Q: The target is a multidrug MFS transporter from Bacillota, possibly just one domain of it: MIFVTVGTHEDSFDRLIKEIDRLKGEKIILEDVKIQIGYTKYLPKYCSYERVIGFERMNKLAKEARIIITHGGPGSMLLALQYNKIPIVVPRQKKFNEHVDDHQVYFSKRMKAENRVLTVFDIECLEDIIVNYSEIVANNEVDEVSCTSNFVRRFKIIADELLI

The starting binder is a nanobody, numbered sequentially along its chain: QVQLVETGGGLVQPGGSLKLSCAASGSSVNSILMGWYRQAPGKQRELVATMNLDGYTASEDSVKGRFTISRDNAKNTVYLQMNSLKPEDTAVYYCNAKLYRGGRQDYWGQGTQVTVSS

A model of the two together, with the target as the first chain:
Amino acid sequence: MIFVTVGTHEDSFDRLIKEIDRLKGEKIILEDVKIQIGYTKYLPKYCSYERVIGFERMNKLAKEARIIITHGGPGSMLLALQYNKIPIVVPRQKKFNEHVDDHQVYFSKRMKAENRVLTVFDIECLEDIIVNYSEIVANNEVDEVSCTSNFVRRFKIIADELLI
Amino acid sequence: QVQLVETGGGLVQPGGSLKLSCAASGSSVNSILMGWYRQAPGKQRELVATMNLDGYTASEDSVKGRFTISRDNAKNTVYLQMNSLKPEDTAVYYCNAKLYRGGRQDYWGQGTQVTVSS
Repeated sequence: MIFVTVGTHEDSFDRLIKEIDRLKGEKIILEDVKIQIGYTKYLPKYCSYERVIGFERMNKLAKEARIIITHGGPGSMLLALQYNKIPIVVPRQKKFNEHVDDHQVYFSKRMKAENRVLTVFDIECLEDIIVNYSEIVANNEVDEVSCTSNFVRRFKIIADELLI
Repeated sequence: QVQLVETGGGLVQPGGSLKLSCAASGSSVNSILMGWYRQAPGKQRELVATMNLDGYTASEDSVKGRFTISRDNAKNTVYLQMNSLKPEDTAVYYCNAKLYRGGRQDYWGQGTQVTVSS
């Protein structure tokens, strides 16, 4: 299953939750999705959700999940790493009114430099990262993936063409 | 460039079975998202069954339990096993491949006709 958490910060995270729900509804994501939506205003149509999840249940979901998708909060990233999983991290950004500042962006960039997380800044990259997650992790390609517009996509295309 | 060739369509009586094949070239079927779609006369093309890179599958509700998507990596081929066929399953069946490089790119086969009639 896929576990998604946006934390409990009071600002809505519609950008992430809408995209996950779209991918489930379009049958791009085929496995079960469980979402902690926090105070997000958008309610998923195709995914199971809860607003707040207790500590023991968070740990159980993080242990059971194949993919953990989280906001840029340090606690949620460390939870995934505790279970030896490389989380997909979508940091909250000030420009989207998701937080008062960009501290999650800066922290996520530091964790990305250590090749322990898959950071997504542009939500349009999330589909590619989810679809390719097992291959990225199995082939130790975490450092080759960046969710910046055309540059990341162009590197991925070149690599696929050389192998195929 | 991915190329897809469907085979296995034909005329069959209600309750019968067919197995469609989609031979792929230009990419491995275990490295792309594969699906079967169908288009009945006067209707829009609709998803029938899909398989992701990890081997998870899903089917549309109207064919659930009757149609099964599968793949053979050695033959680079995806199949649709169609059982308990009904007249409403009559359509052109298309193979689809989704390749994720610089965004999603969809590739389609030519289609194969399935006709379920007495």

A: All structures and binding outcomes here are computer predictions, not measurements.

Q: The first swap is S31K in CDR1, where the binder's Ser31 has no stable contact with the target. Is this design predicted to bind worse than the start?

A: No, better, and it becomes the current lead. Lys31 forms a salt bridge with the target's Glu135, probably because its long, positive side chain reaches a carboxylate that serine cannot.

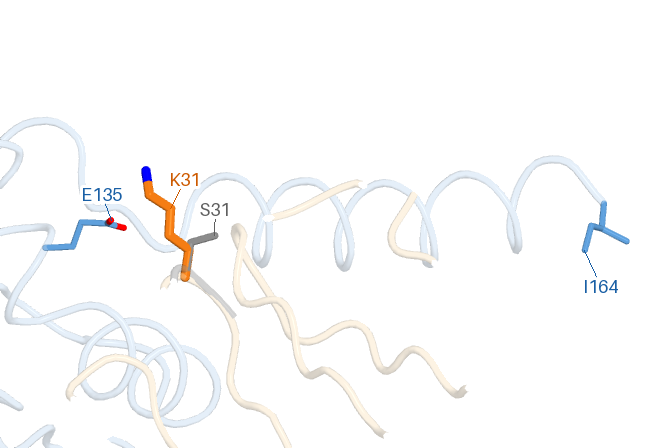
S31K beside the target's Glu135 and Ile164, with the old side chain gray, the new one orange and target residues blue. Only one of the repeated predictions is pictured each time, with dashes for its possible hydrogen bonds; the description keeps to bonds found in a majority of the models.

Q: In CDR3, the backbone of Gly102 hydrogen-bonds to the target's Asp128 and Arg153. Is G102V a predicted upgrade?

A: No, a downgrade. Valine rests against the target's Phe151 and Ile158, but those hydrogen bonds disappear, as do the backbone bonds from the binder's Tyr100 to Asn132 and Gly103 to Asp128. The loop may need glycine's conformational freedom to lie against this helix.

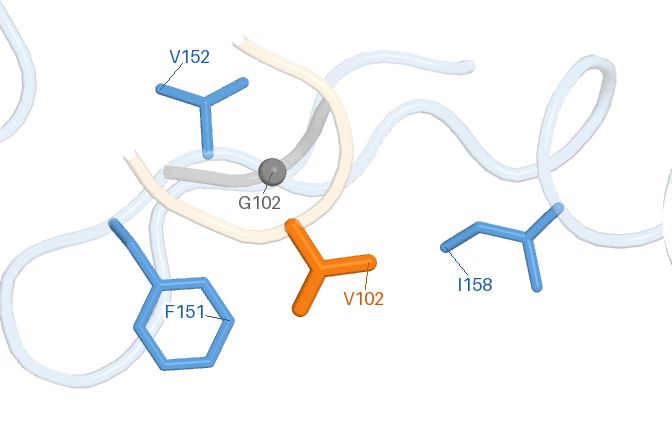
G102V near the target's Phe151, Val152 and Ile158, with the old binder overlaid on the new pose.

Q: The binder's Tyr100 lies against Glu127, Asp128 and Val131, hydrogen-bonding to Glu127 and, through its backbone, to Asn132. Arg101 only grazes Asp128. What does Y100R/R101M do to predicted affinity?

A: It reduces it sharply, and the binder cannot be placed reliably. Losing the well-connected tyrosine is the likelier cause, though the paired swaps leave that unproven.

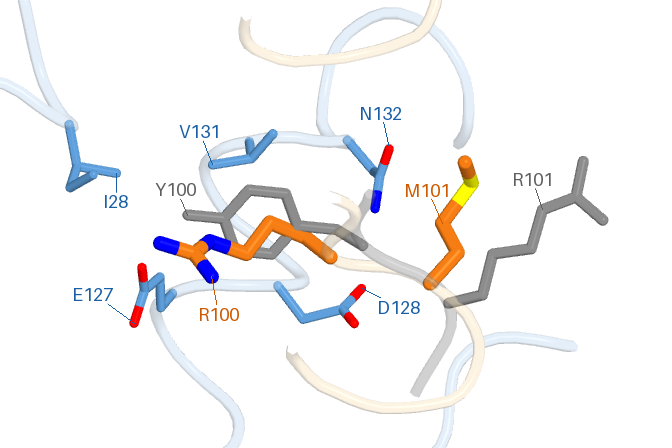
Y100R/R101M overlaid on the earlier pose, with the target's Ile28, Glu127, Asp128, Val131 and Asn132.

Q: Arg104 in CDR3 forms a salt bridge with the target's Glu127. True or false: R104K would outperform the current lead in predicted binding.

A: False, it would underperform. Lysine keeps the bridge and lies against Glu127, but the binder's Leu33 and Lys98 lose touch with Ile28, and Tyr100 loses its backbone bond to Asn132. Charge alone seems insufficient; arginine's broad guanidinium group may hold the loop in a better position.

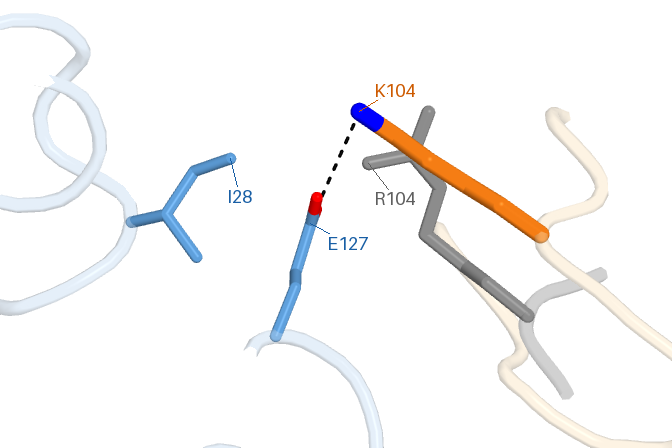
R104K with the target's Ile28 and Glu127.

Q: In CDR2, Tyr56 rests on the target's Leu30 and Glu31, while Ser59 just brushes Lys27. True or false: Y56D/S59D strengthens predicted binding.

A: False; it is essentially unchanged, so the current lead stays. Asp56 only skims Leu30, and Asp59 skims Lys27. The binder's Glu60 gains packing and a salt bridge with Lys27, while its Asp54 loses a salt bridge to Arg66 and a hydrogen bond to Ser134. Gains and losses may cancel.

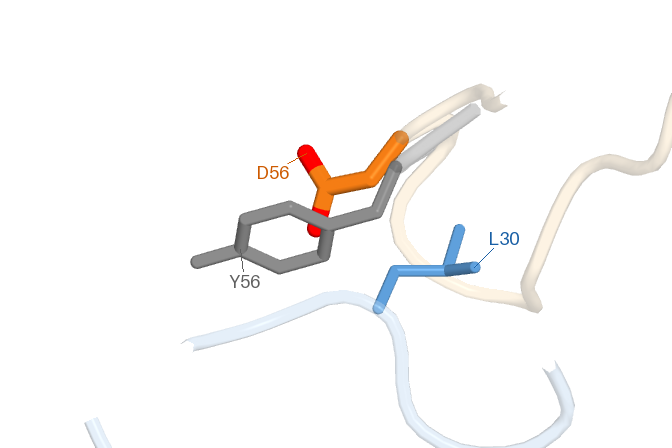
Y56D near the target's Leu30, with the old binder overlaid on the new pose.

Q: Y56F/A58F changes that same tyrosine along with Ala58, which lightly touches the target's Lys27 and Leu30. Is it predicted to bind worse than the current lead?

A: No, better, and both swaps carry forward. Phe56 still covers Leu30 and Glu31, so the hydroxyl looks dispensable, and Phe58 settles against Lys27. An aromatic ring can suit the hydrocarbon stretch of a lysine, but neither swap can be credited alone.

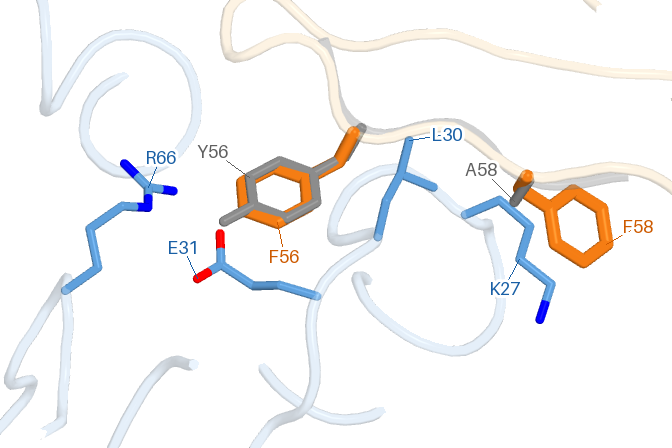
Y56F/A58F with the target's Lys27, Leu30, Glu31 and Arg66.

Q: Ile32 in CDR1 makes no lasting target contact. Is I32L a predicted upgrade?

A: Yes, an upgrade, and it joins the current lead. Leucine makes no lasting contact either, so the contacts don't explain the gain.

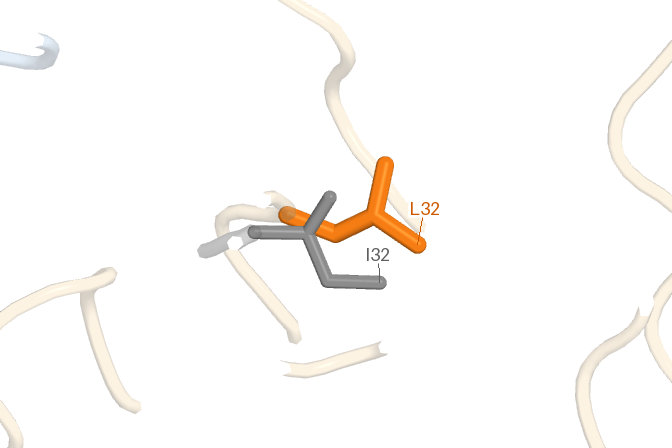
I32L, with no target residue close enough to draw.

Q: The binder's Arg101 has only a glancing contact with Asp128. What does R101S do to predicted affinity?

A: It leaves it about the same, and the swap is not kept. Serine grazes Asp128 too. This arginine seems to contribute little, which adds to the suspicion that losing Tyr100 hurt the earlier pair.

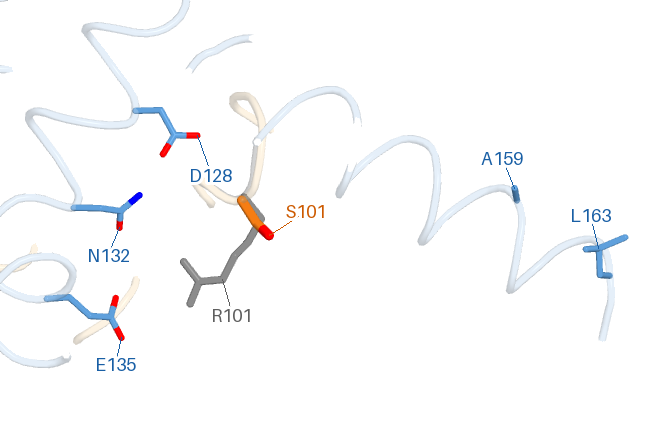
R101S with target residues including Asp128, Asn132 and Glu135.

Q: Thr57 in CDR2 just brushes the target's Leu30. True or false: T57G would outperform the current lead in predicted binding.

A: False, it would underperform badly. Gly57 has no stable contact, and the binder's Phe56 loses Glu31, although Phe58 gains Leu30. Threonine favors an extended backbone and may brace the rings on either side, whereas glycine could loosen the segment.

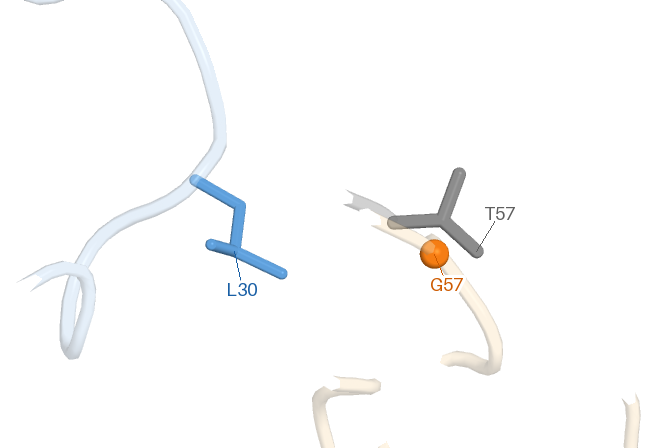
T57G beside the target's Leu30.

Q: Back to the binder's Arg104 and its salt bridge with Glu127. True or false: R104G strengthens predicted binding.

A: False; it gets far weaker, and no trustworthy pose emerges. Glycine offers neither charge nor reach. Together with the milder loss from lysine, this suggests that both arginine's charge and its shape matter.

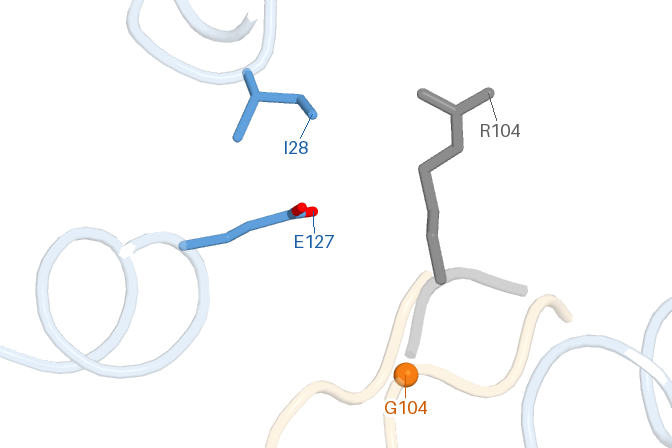
R104G with the target's Ile28 and Glu127.

Q: Leu33 in CDR1 sits against the target's Ile28, and Tyr100 engages Glu127, Asp128, Val131 and Asn132. Is L33F/Y100A predicted to bind worse than the current lead?

A: Yes, much worse, and the pose shifts. Phe33 touches Ile28 and Val131, but Ala100 keeps only the backbone bond to Asn132. The binder's Arg104 gains packing with Glu127 and a salt bridge to Asp128, while Leu47 loses Lys27, Lys98 loses Ile28, and Gly103 loses its bond to Asp128. The missing tyrosine ring is a plausible cause, but the bulkier Phe33 could contribute.

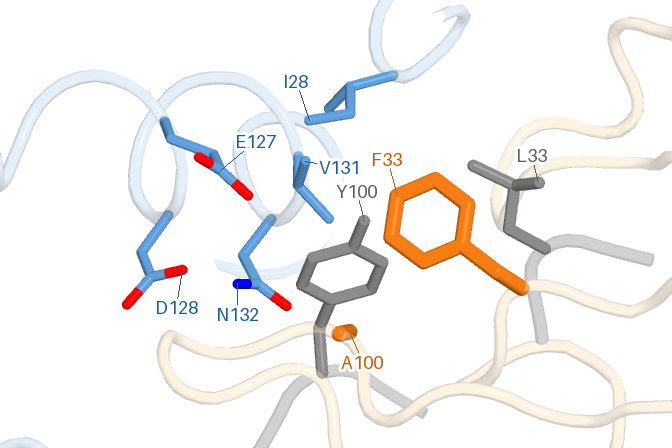
L33F/Y100A with the target's Ile28, Glu127, Asp128, Val131 and Asn132.

Q: Ser28 in CDR1 has no consistent target contact. Is S28P a predicted upgrade?

A: No, more of a sidegrade, and it is not kept. Proline also stays clear of the target, and this spot apparently tolerates its rigidity.

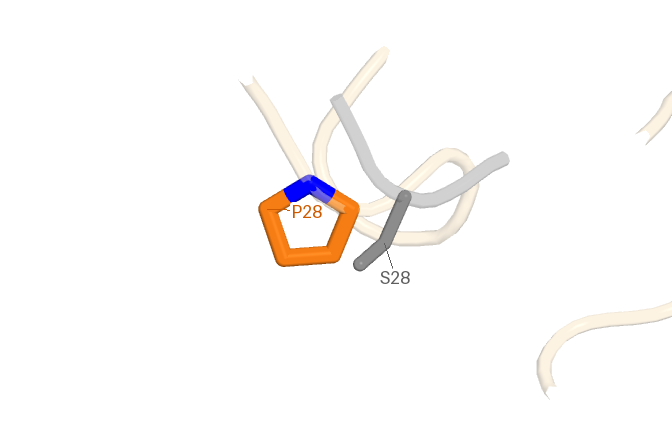
S28P, with no target residue near enough to show.

Q: The binder's Leu33 contacts Ile28, and the backbone of Gly102 bonds to Asp128. What does L33T/G102L do to predicted affinity?

A: It reduces it. Thr33 and the binder's Lys98 both lose Ile28, while Leu102 gives up the hydrogen bond and merely skims Asp128, Arg154 and Ile158. Threonine may be too short and polar for the Ile28 patch, and leucine may disturb CDR3 as valine seems to. Either could account for the drop.

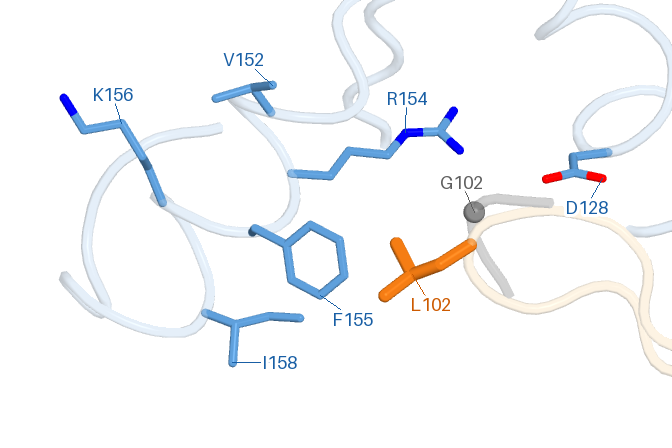
G102L with target residues including Asp128, Arg154 and Ile158.

Q: G102I changes only that glycine, with its backbone bond to Asp128. True or false: it would outperform the current lead in predicted binding.

A: False, it would underperform. Isoleucine leans on the target's Arg154 and Ile157, but positions 102 and 103 both lose their bonds to Asp128. As with valine, new packing apparently fails to repay the lost backbone bonds.

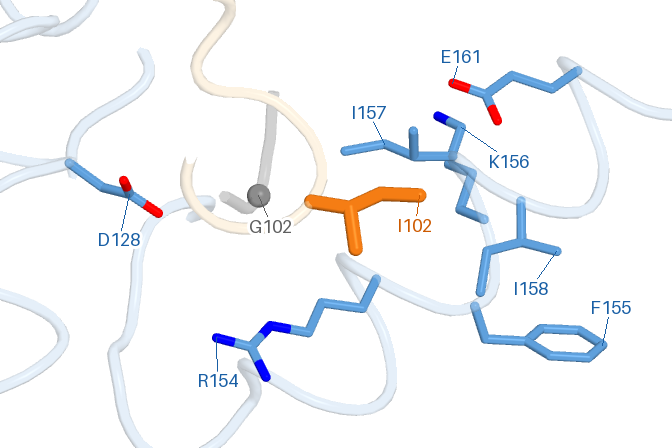
G102I with target residues including Asp128, Arg154 and Ile157.

Q: The neighboring Gly103 also hydrogen-bonds to Asp128 through its backbone. True or false: G103A strengthens predicted binding.

A: False; it is essentially unchanged, and glycine stays. Alanine only brushes Asp128, so this particular bond seems expendable, and a methyl group is tolerated.

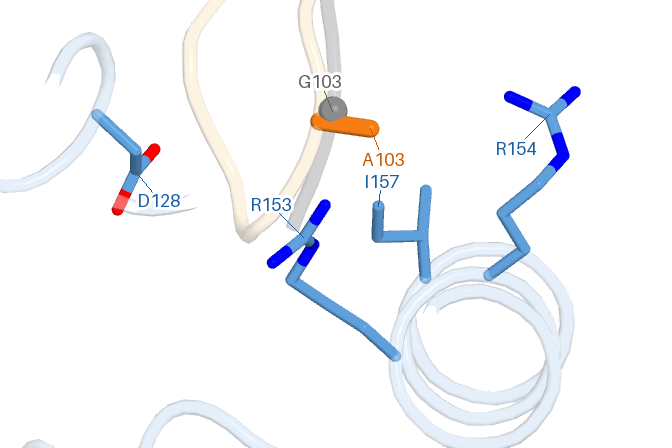
G103A with the target's Asp128, Arg153, Arg154 and Ile157.

Q: Gln105 in CDR3 has no persistent target contact. Is Q105Y predicted to bind worse than the current lead?

A: No, they're comparable, and the current lead stands. Tyrosine grazes the target's Ile158 and Asp160, probably too lightly to matter.

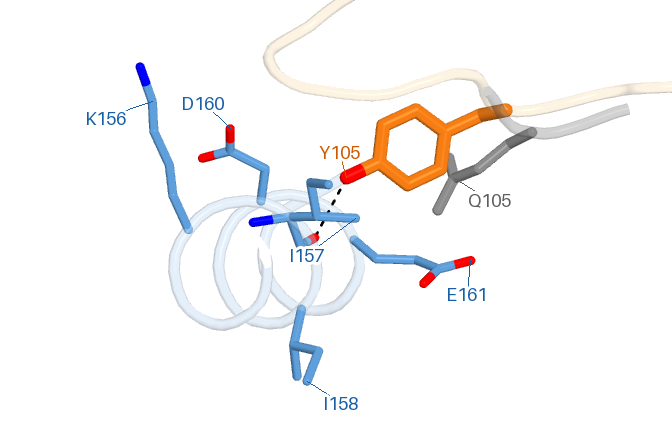
Q105Y with target residues including Ile158 and Asp160.

Q: The binder's Lys31 forms a salt bridge with Glu135. Is K31R a predicted upgrade?

A: No, a sidegrade, so lysine stays. Arginine makes the same bridge, suggesting that either long, positive side chain serves here, unlike at position 104.

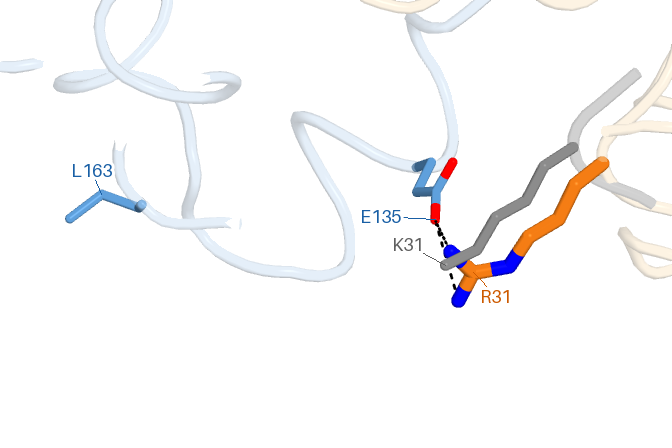
K31R with the target's Glu135 and Leu163.

Q: Which design is best overall?

A: The one carrying S31K/I32L/Y56F/A58F. It is predicted to bind far better than the start, with a confidently modelled interface.

Its sequence is: QVQLVETGGGLVQPGGSLKLSCAASGSSVNKLLMGWYRQAPGKQRELVATMNLDGFTFSEDSVKGRFTISRDNAKNTVYLQMNSLKPEDTAVYYCNAKLYRGGRQDYWGQGTQVTVSS

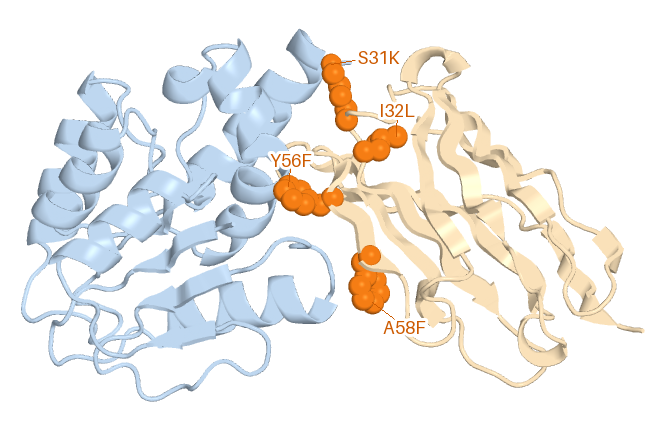
The whole final complex, with the target pale blue, the binder pale orange and side chains that differ from the start as orange spheres.

Q: What does this target want from a binder?

A: Along the target's acidic helical surface, the predictions favor long, positive side chains: lysine or arginine at binder position 31 for Glu135, and specifically arginine at 104 for Glu127. They favor keeping Tyr100, which spans Glu127, Asp128 and Val131, and Gly102, whose backbone bonds to Asp128. The binder's Leu53 also covers Val131, and its Asp54 pairs with Arg66 and Ser134, though neither is varied here.

At the target's loop from Lys27 to Glu31, the predictions favor largely nonpolar packing. The binder's Leu33 and Lys98 meet Ile28, its Thr50, Asn52 and Phe56 meet Leu30, and its Leu47 and Phe58 meet Lys27. Leucine is preferred at binder position 32 for reasons that remain unclear, while positions 28, 101, 103 and 105 tolerate the swaps tried.

The predictions argue against bulky hydrophobic residues at 102, glycine at 57 and replacing Arg104. They also disfavor the designs that replace Tyr100 or Leu33, although those changes appear only in pairs.